# Mutation Workshop: A Nanobody on the Corrinoid Protein MtbC1

## The starting design and how it sits

The target is the methanogenic corrinoid protein MtbC1 from Paucidesulfovibrio; the sequence shown may be one domain of it. Corrinoid proteins of this kind carry a cobalt-containing cofactor used in methyl transfer.

Target: MEGSAVRMSEASFTDIRLEGLAETYFQLLMAGERLRASERILRAVHDDGMSVRDVYLNVFQPVLYEVGRLWQANVISVATEHYCTAATQLIMSQLFPNIASAPKIGKSMVGCCVGGELHELGMRMVCDFFEMEGWHTYYLGANSPDQAVVEALEQREAVLLGISVSLTSNVHLVRRLVRCVRDSQVGASVQVMVGGLPFLLNPGLVEQVGADASARNAEEAVAAAYRLLESPK

The binder is a nanobody, a single antibody domain that usually meets its target through three loops, CDR1 to CDR3.

Starting design: QVQLQESGGGLVQAGGSLRLSCAASGNIFSQGAMGWYRQAPGKEREFVAAITLQGSTDYADSVKGRFTISRDNAKNTVYLQMNSLKPEDTAVYYCASFSYNYWGQGTQVTVSS

The two are predicted to dock like this:
Amino acid sequence: MEGSAVRMSEASFTDIRLEGLAETYFQLLMAGERLRASERILRAVHDDGMSVRDVYLNVFQPVLYEVGRLWQANVISVATEHYCTAATQLIMSQLFPNIASAPKIGKSMVGCCVGGELHELGMRMVCDFFEMEGWHTYYLGANSPDQAVVEALEQREAVLLGISVSLTSNVHLVRRLVRCVRDSQVGASVQVMVGGLPFLLNPGLVEQVGADASARNAEEAVAAAYRLLESPK
Amino acid sequence: QVQLQESGGGLVQAGGSLRLSCAASGNIFSQGAMGWYRQAPGKEREFVAAITLQGSTDYADSVKGRFTISRDNAKNTVYLQMNSLKPEDTAVYYCASFSYNYWGQGTQVTVSS
């Protein structure tokens, strides 16, 4: 009871600060002020004690969602959308020392997107959430051949493969990649998790592509990974 | 030394509630995800719930909506609140550390009809 009241008060202050930061970040990106946007985010994390998790969930994601909406509504150009996405990816890289500070747990995952899709930021965020949990992550980007993914799984001794897809027309590429993994020497030992809009709209696709689970967001992906990786008996 | 100590098990009627606790050595608790598993007689140990270092949770389908995992970092304790218990929930419940692959000794939960 008392903890709930205190937590609600603290969450209210945190929510206000995060909403203010998100608005400032959005305005700085719209003004093309990448260096100031970076400085503002780094101050929030390093000086103001905001977690990288809160910045990802309450600043980067909402701002980039709004940028995408404005682009689809023809309020801003594709060049502006790309600038905002690229600036955010750069700032995520600047936060990596904060992300990777968690004690390591001896587990590795590989992350990739299929279909040459330009929206790699979601999978980068997923990998960073795994890093905050002490996993080693190996992000391969959007255009890695299926065999290169298998090689990375082998070389990194990964126990998990995360695959993101944005377009339903590209789901067959997920199925092809999963088949390639299952046919390889690592296929029996690697758990496969999928994500992206097609799986939200049609959960039955998860089984159809041969994946072990799906996740709607980065937090869900990390939690579900522990369910998939049952401890030795 | 690393130790996990479960408590809070017991006998309860179907539809009842129990809260399990798991006290962990301090460094174990702060270093990673924690979880609960259970093992019924004659069955394999199965996943029940996990909570990540960052506080995200996941559950086995059989307990979703009825069980809630939580953690209290100040007390180095993870909890499992079990509501709407069914006879099928009867098992020894084990606390687990995913970082150290350690198990507690377990606590018995018995749900009578």

Numbering simply counts along each chain. Everything here, structures and binding effects alike, comes from computation; nothing has been measured at the bench.

In the starting model, CDR2 does much of the work. Binder Thr52 lies against the target's Glu133, Val222, Ala223 and Tyr226, while Leu53 and Gln54 hydrogen-bond to Glu133 through their backbones. Ser56 hydrogen-bonds to target Glu219, and Asp58 forms a salt bridge with target Arg227. From CDR1, Gln31 touches target Pro103 and Ala33 touches Tyr226, which also meets Phe98 of CDR3. Framework residues Phe47 and Trp103 rest on target Arg227 and Ser231.

Each trial changes the incumbent, the best design so far. Try answering each question before reading on.

## Trial 1: p.Thr52Ile/p.Thr57Tyr/p.Tyr59Asn/p.Phe98Met

Q: Does p.Thr52Ile/p.Thr57Tyr/p.Tyr59Asn/p.Phe98Met make the binder stick better to the target?

A: No, predicted binding is far worse, and the starting design remains the incumbent. Thr52 and Phe98 both contact target Tyr226, whereas Thr57 and Tyr59 make only marginal contacts. With all four changed, the model finds no reliable placement. Losing aromatic Phe98 may contribute, but the set cannot show which mutation matters.

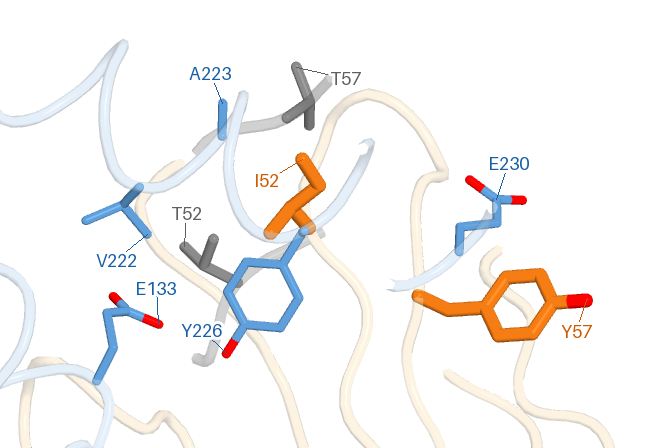
Close-up of p.Thr52Ile and p.Thr57Tyr, with old side chains gray, new ones orange, and target residues including Glu133, Val222, Ala223 and Tyr226 blue. Throughout, dashed lines are the polar contacts of just the one model drawn; the text goes by what most predictions agree on, which may be fewer bonds.

## Trial 2: p.Leu53Ile

Q: Does p.Leu53Ile leave the affinity of the binder intact?

A: Yes, predicted affinity is about the same, so the incumbent stays. In CDR2, Leu53 hydrogen-bonds to target Glu133 through its backbone. Ile53 keeps that bond and adds side-chain contact with the same residue. The likely reason for the small effect is that the two side chains are similar in size and greasiness, and the main contact belongs to the backbone.

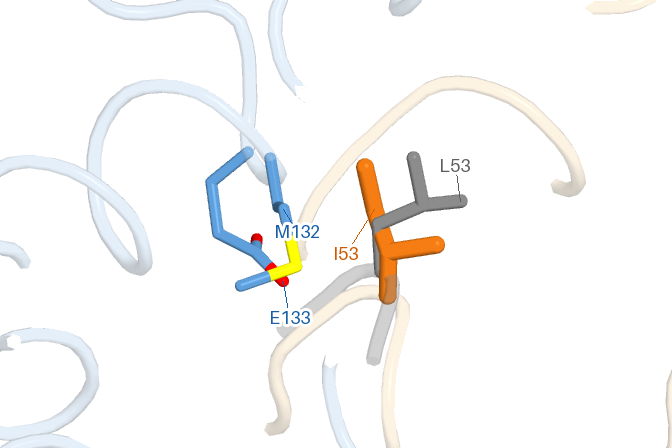
Close-up of p.Leu53Ile beside the target's Met132 and Glu133.

## Trial 3: p.Asp58Arg

Q: Does the p.Asp58Arg variant outperform the incumbent at binding?

A: No, it is predicted to underperform by a wide margin, and the incumbent stays. Asp58, in CDR2, touches target Ala223 and Ala224 and pairs its negative charge with target Arg227. Arg58 leaves the model without a dependable pose. A plausible reason is charge: arginine replaces an attraction to Arg227 with a repulsion.

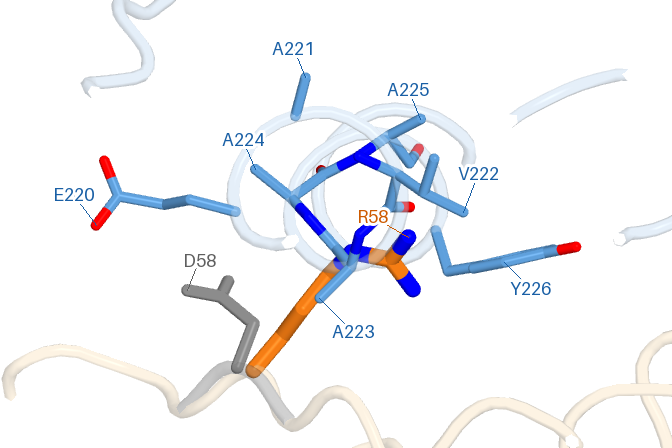
Close-up of p.Asp58Arg, the variant laid onto the earlier design's pose, with target residues including Val222, Ala223, Ala224 and Tyr226.

## Trial 4: p.Thr52Asn

Q: What consequence does p.Thr52Asn have for the binding of the binder to the target?

A: Binding becomes much weaker in the prediction, and the incumbent is kept. Thr52 sits in CDR2 against target Glu133, Val222, Ala223 and Tyr226. With Asn52, those contacts can no longer be assigned with confidence. Asparagine's more polar side chain probably suits the nonpolar surfaces of Val222 and Ala223 less well.

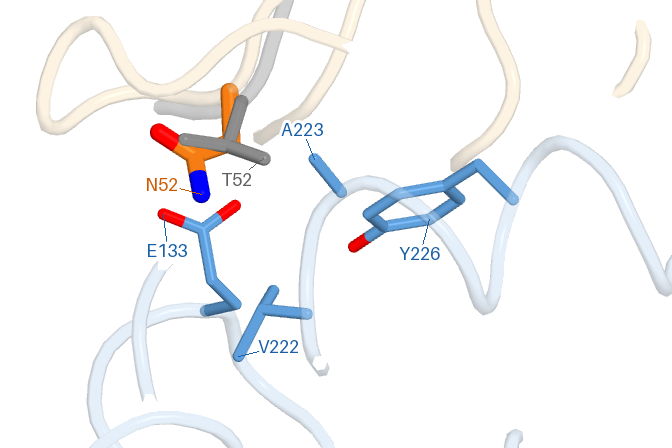
Close-up of p.Thr52Asn, the variant laid onto the earlier design's pose, with the target's Glu133, Val222, Ala223 and Tyr226.

## Trial 5: p.Gln54Leu/p.Ser99Gly/p.Asn101Phe

Q: Does p.Gln54Leu/p.Ser99Gly/p.Asn101Phe do anything to binding at all?

A: Yes, it is predicted to weaken it greatly; the incumbent stands. Gln54, in CDR2, rests on target Arg53 and Met132 and hydrogen-bonds to Glu133 through its backbone. In CDR3, Ser99 and Asn101 only graze target Ile105 and Lys107. The variant gives no trustworthy pose. Leucine's loss of polarity at 54 may matter, but the three changes are not separated.

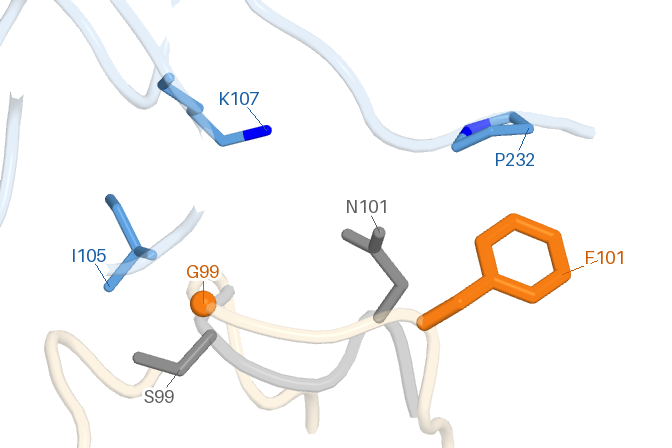
Close-up of p.Asn101Phe and p.Ser99Gly, the variant laid onto the earlier design's pose, with the target's Ile105, Lys107 and Pro232.

## Trial 6: p.Thr52Ser/p.Phe98Ala/p.Ser99Leu

Q: Which direction does binding move with p.Thr52Ser/p.Phe98Ala/p.Ser99Leu?

A: Sharply downward, according to the prediction, so the incumbent is unchanged. Thr52 and Phe98 both lean on target Tyr226, while Ser99 has only slight contact with Ile105. Afterwards the interface cannot be modelled reliably. Serine and alanine are smaller than the residues they replace, so lost contact area is a reasonable suspicion, though no single mutation can be blamed.

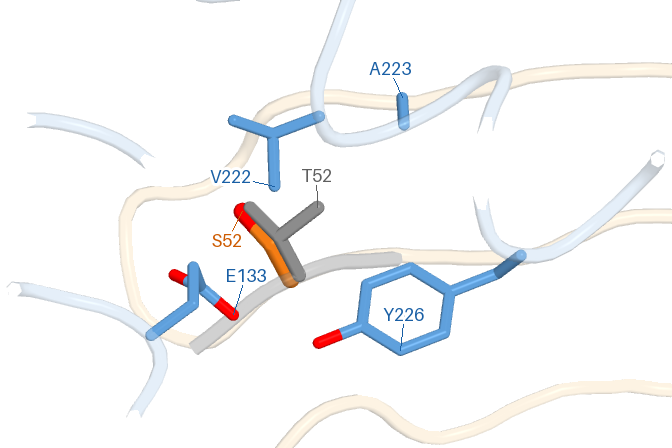
Close-up of p.Thr52Ser, the variant laid onto the earlier design's pose, with the target's Glu133, Val222, Ala223 and Tyr226.

## Trial 7: p.Ala33Tyr

Q: I am working through these designs and would appreciate your view: does p.Ala33Tyr improve binding to the target?

A: No, it makes predicted binding far worse, and the incumbent stays. Ala33, in CDR1, is a small residue lying against target Tyr226. Tyr33 yields no settled pose. The likely problem is size: tyrosine is much bulkier than the alanine that fits there.

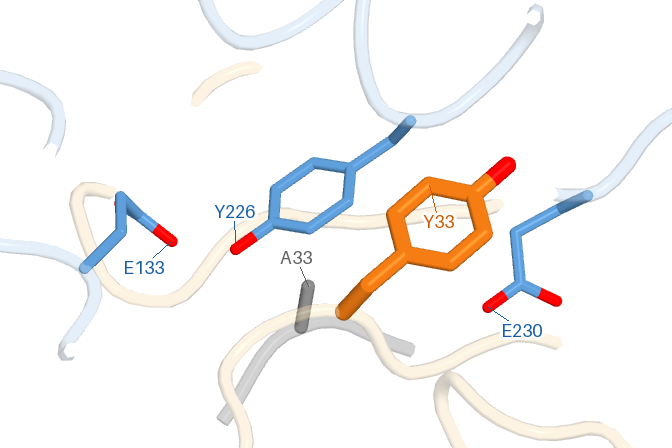
Close-up of p.Ala33Tyr near the target's Glu133, Tyr226 and Glu230.

## Trial 8: p.Gln54Trp

Q: Does p.Gln54Trp leave the binder's affinity intact?

A: No, predicted affinity drops steeply, and the incumbent remains. Gln54 touches target Arg53 and Met132 from CDR2, with its backbone bonded to Glu133. For Trp54, the model offers no pose worth trusting. Tryptophan is far larger and less polar than glutamine, which may make it hard to accommodate here.

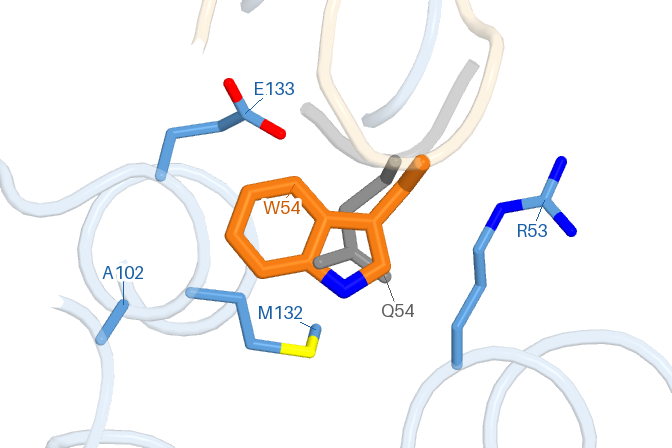
Close-up of p.Gln54Trp, the variant laid onto the earlier design's pose, with the target's Arg53, Ala102, Met132 and Glu133.

## Trial 9: p.Asp58Trp

Q: Does the p.Asp58Trp variant bind better than the incumbent?

A: No, it is predicted to do far worse, leaving the incumbent in place. This is again the CDR2 residue whose salt bridge reaches target Arg227. Trp58 has no negative charge to offer that arginine, a probable part of the loss. The new pose is too uncertain to say what else changes.

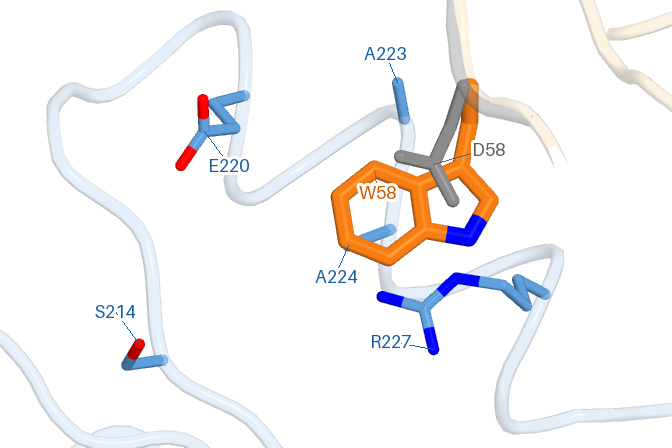
Close-up of p.Asp58Trp, the variant laid onto the earlier design's pose, with target residues including Ala223, Ala224 and Arg227.

## Trial 10: p.Ala33Gly/p.Leu53Ile/p.Ser56Asp/p.Phe98Trp

Q: What does p.Ala33Gly/p.Leu53Ile/p.Ser56Asp/p.Phe98Trp do to binding?

A: It weakens it severely in the prediction, and the incumbent holds. Ala33 and Phe98 contact target Tyr226, Leu53 bonds to Glu133 through its backbone, and Ser56 hydrogen-bonds to Glu219. None of these contacts can be placed confidently afterwards. Asp56 would bring a negative charge towards negative Glu219, a possible cause, but the mutations arrive together.

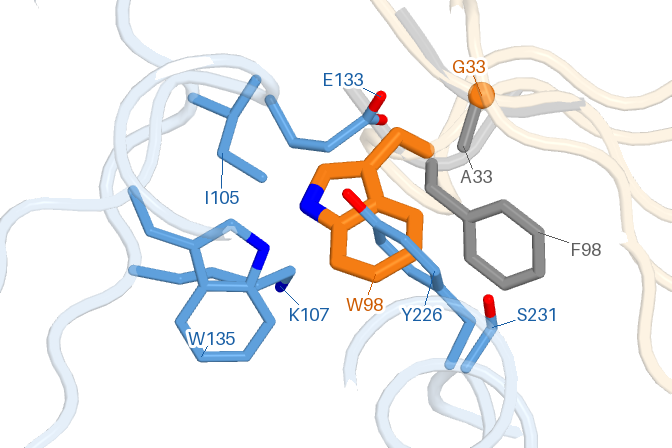
Close-up of p.Phe98Trp and p.Ala33Gly, the variant laid onto the earlier design's pose, with target residues including Lys107, Glu133 and Tyr226.

## Trial 11: p.Asp58Tyr

Q: Does p.Asp58Tyr have any effect on binding?

A: Yes, a large predicted loss, so the incumbent survives. Asp58 still supplies the salt bridge to target Arg227 and touches Ala223 and Ala224. Tyr58 is polar at its tip but normally uncharged, so it probably cannot replace that charge pairing. Once more, the model reaches no firm pose.

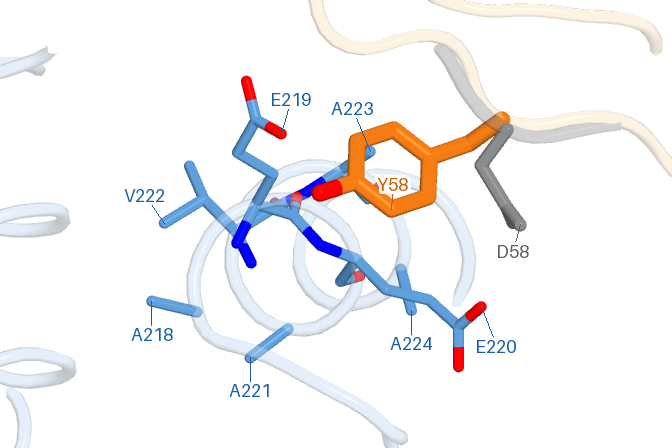
Close-up of p.Asp58Tyr, the variant laid onto the earlier design's pose, with target residues including Glu219, Val222, Ala223 and Ala224.

## Trial 12: p.Ser56Pro/p.Phe98Tyr/p.Ser99Ala

Q: Which way does binding move with p.Ser56Pro/p.Phe98Tyr/p.Ser99Ala?

A: Upward: predicted binding is better, and this variant becomes the incumbent. Pro56 loses serine's hydrogen bond to target Glu219 but still touches it. Tyr98 stays against target Tyr226, perhaps because it remains aromatic. Ala99 now rests on Ile105, and unchanged Asn101 gains a hydrogen bond to Lys107. The gain belongs to the set, not to any one mutation.

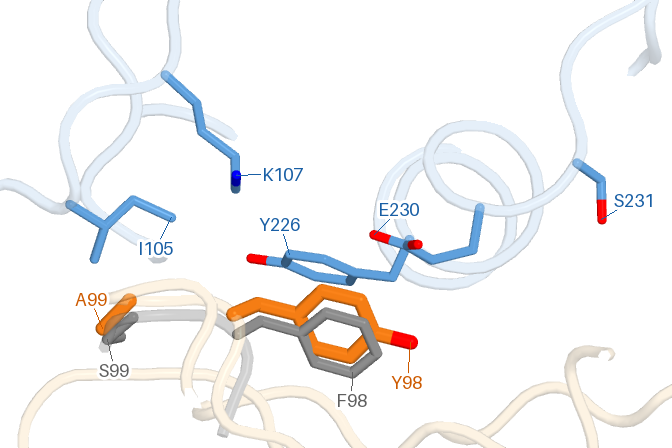
Close-up of p.Phe98Tyr and p.Ser99Ala, with target residues including Ile105, Lys107 and Tyr226.

## Trial 13: p.Ala96Tyr

Q: Would you expect p.Ala96Tyr to make the binder hold the target better?

A: Yes, it improves predicted binding and becomes the new incumbent. Ala96, in CDR3, has no steady target contact. Tyr96 packs against target Glu230 and hydrogen-bonds to it, while binder Tyr98 gains a hydrogen bond to the backbone of target Tyr226. Tyrosine's larger, polar side chain plausibly explains the new contact with Glu230.

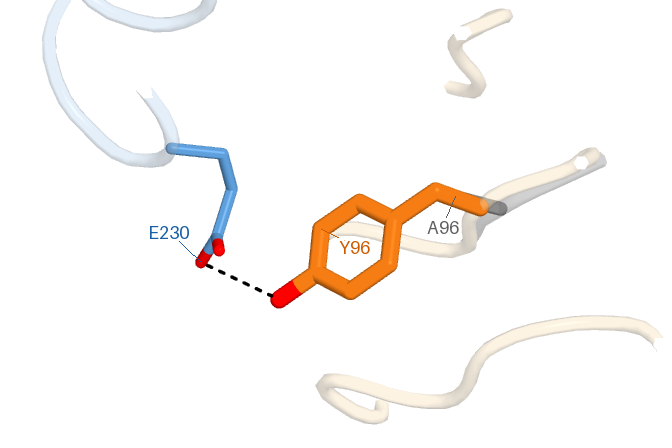
Close-up of p.Ala96Tyr with the target's Glu230.

## Trial 14: p.Gln31Ser/p.Thr52Val/p.Gln54Ala/p.Asp58Glu

Q: Does p.Gln31Ser/p.Thr52Val/p.Gln54Ala/p.Asp58Glu preserve affinity?

A: No, predicted affinity falls heavily, and the Tyr96 design stays the incumbent. Before the change, Gln31 touches target Pro103, Thr52 lies on Val222, Ala223 and Tyr226, Gln54 contacts Glu133, and Asp58 pairs with Arg227. Afterwards no pose is dependable. Glu58 keeps the negative charge, so charge alone does not explain the loss; its longer side chain or any of the other changes could be involved.

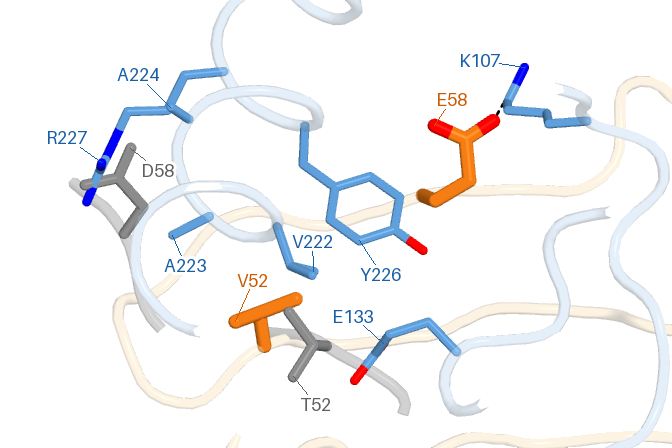
Close-up of p.Thr52Val and p.Asp58Glu, with target residues including Glu133, Val222, Ala223 and Arg227.

## Trial 15: p.Ser30Arg/p.Asp58Asn/p.Tyr96Trp/p.Tyr98Gly

Q: Does p.Ser30Arg/p.Asp58Asn/p.Tyr96Trp/p.Tyr98Gly outperform the incumbent?

A: No, it is predicted to be far inferior, and the incumbent remains. Ser30 makes only passing contact with target Pro103, but the other three positions hold Arg227, Glu230 and Tyr226. No reliable interface remains. Asn58 lacks aspartate's charge and Gly98 lacks an aromatic ring; either could hurt, though their effects are not isolated.

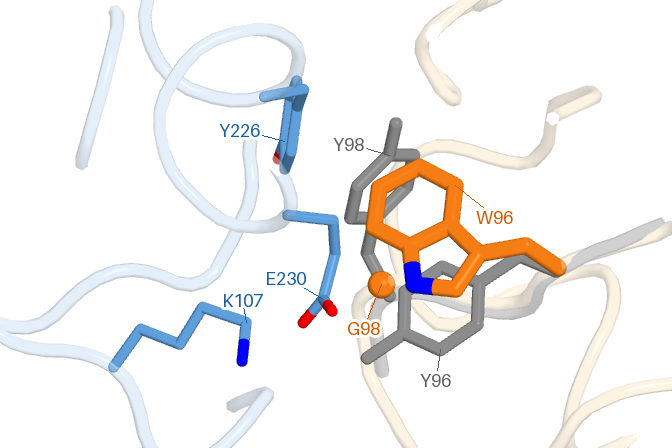
Close-up of p.Tyr98Gly and p.Tyr96Trp, the variant laid onto the earlier design's pose, with the target's Lys107, Tyr226 and Glu230.

## Trial 16: p.Phe29Val/p.Thr52Ile/p.Gln54Ser/p.Tyr98Trp

Q: What consequence does p.Phe29Val/p.Thr52Ile/p.Gln54Ser/p.Tyr98Trp have for binding?

A: Predicted binding becomes stronger, and the variant takes over as the incumbent. Ile52 regains contact with target Glu133 while keeping Val222, Ala223 and Tyr226. Ser54 touches Arg53 and hydrogen-bonds to Glu133 and Glu219. Trp98 stays on Tyr226 but loses tyrosine's hydrogen bonds, and the contacts of Ala99 with Ile105 and Asn101 with Lys107 also disappear. Framework Tyr37 and Arg45 gain contacts around Ser231. Position 29 makes no steady contact either way. Ile52's nonpolar bulk may help, but the gain is shared by the set.

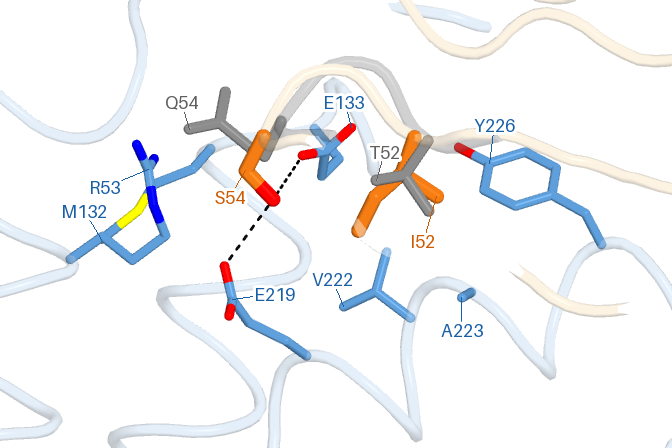
Close-up of p.Thr52Ile and p.Gln54Ser, with target residues including Arg53, Glu133, Glu219 and Val222.

## The final design

The last incumbent is the best design overall, predicted to bind far better than the start.

Final design: QVQLQESGGGLVQAGGSLRLSCAASGNIVSQGAMGWYRQAPGKEREFVAAIILSGPTDYADSVKGRFTISRDNAKNTVYLQMNSLKPEDTAVYYCYSWAYNYWGQGTQVTVSS

Its modelled interface is confident. Asp58 keeps its salt bridge to target Arg227, and Tyr96 now rests on target Pro232 rather than Glu230.

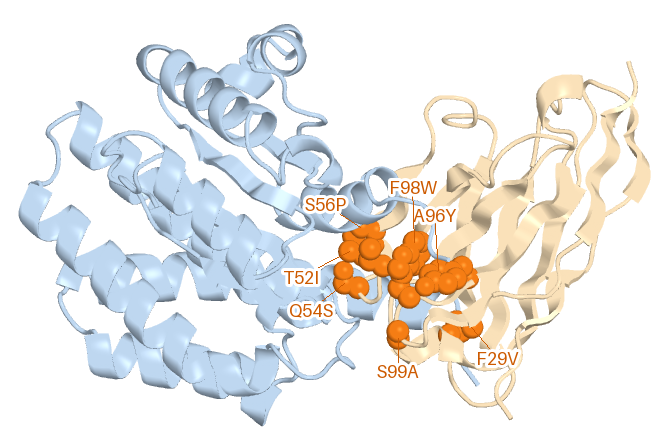
The whole final complex, target pale blue and binder pale orange, with side chains that differ from the start as orange spheres.

## What this target wants from a binder

The predictions favor a CDR2-centered interface. Most clearly, keep Asp58 opposite target Arg227: arginine, tryptophan and tyrosine each fail alone, while glutamate and asparagine appear only in failing sets.

At position 52, facing Val222, Ala223 and Tyr226, avoid asparagine. Isoleucine is promising but unproven alone, appearing in one failing set and one successful one. Position 54 disfavors tryptophan; serine works within the final set. Position 53 tolerates leucine or isoleucine, as its backbone makes the key bond to Glu133. Proline at 56 is acceptable in a winning set, while aspartate there remains suspect.

In CDR1, keep residue 33 small: alanine serves, tyrosine does not, and glycine is untested alone. In CDR3, tyrosine at 96 is a clear predicted gain by itself. Position 98 appears to want an aromatic residue against target Tyr226, although tryptophan there appears in both a failing and a winning set, so its surroundings matter too.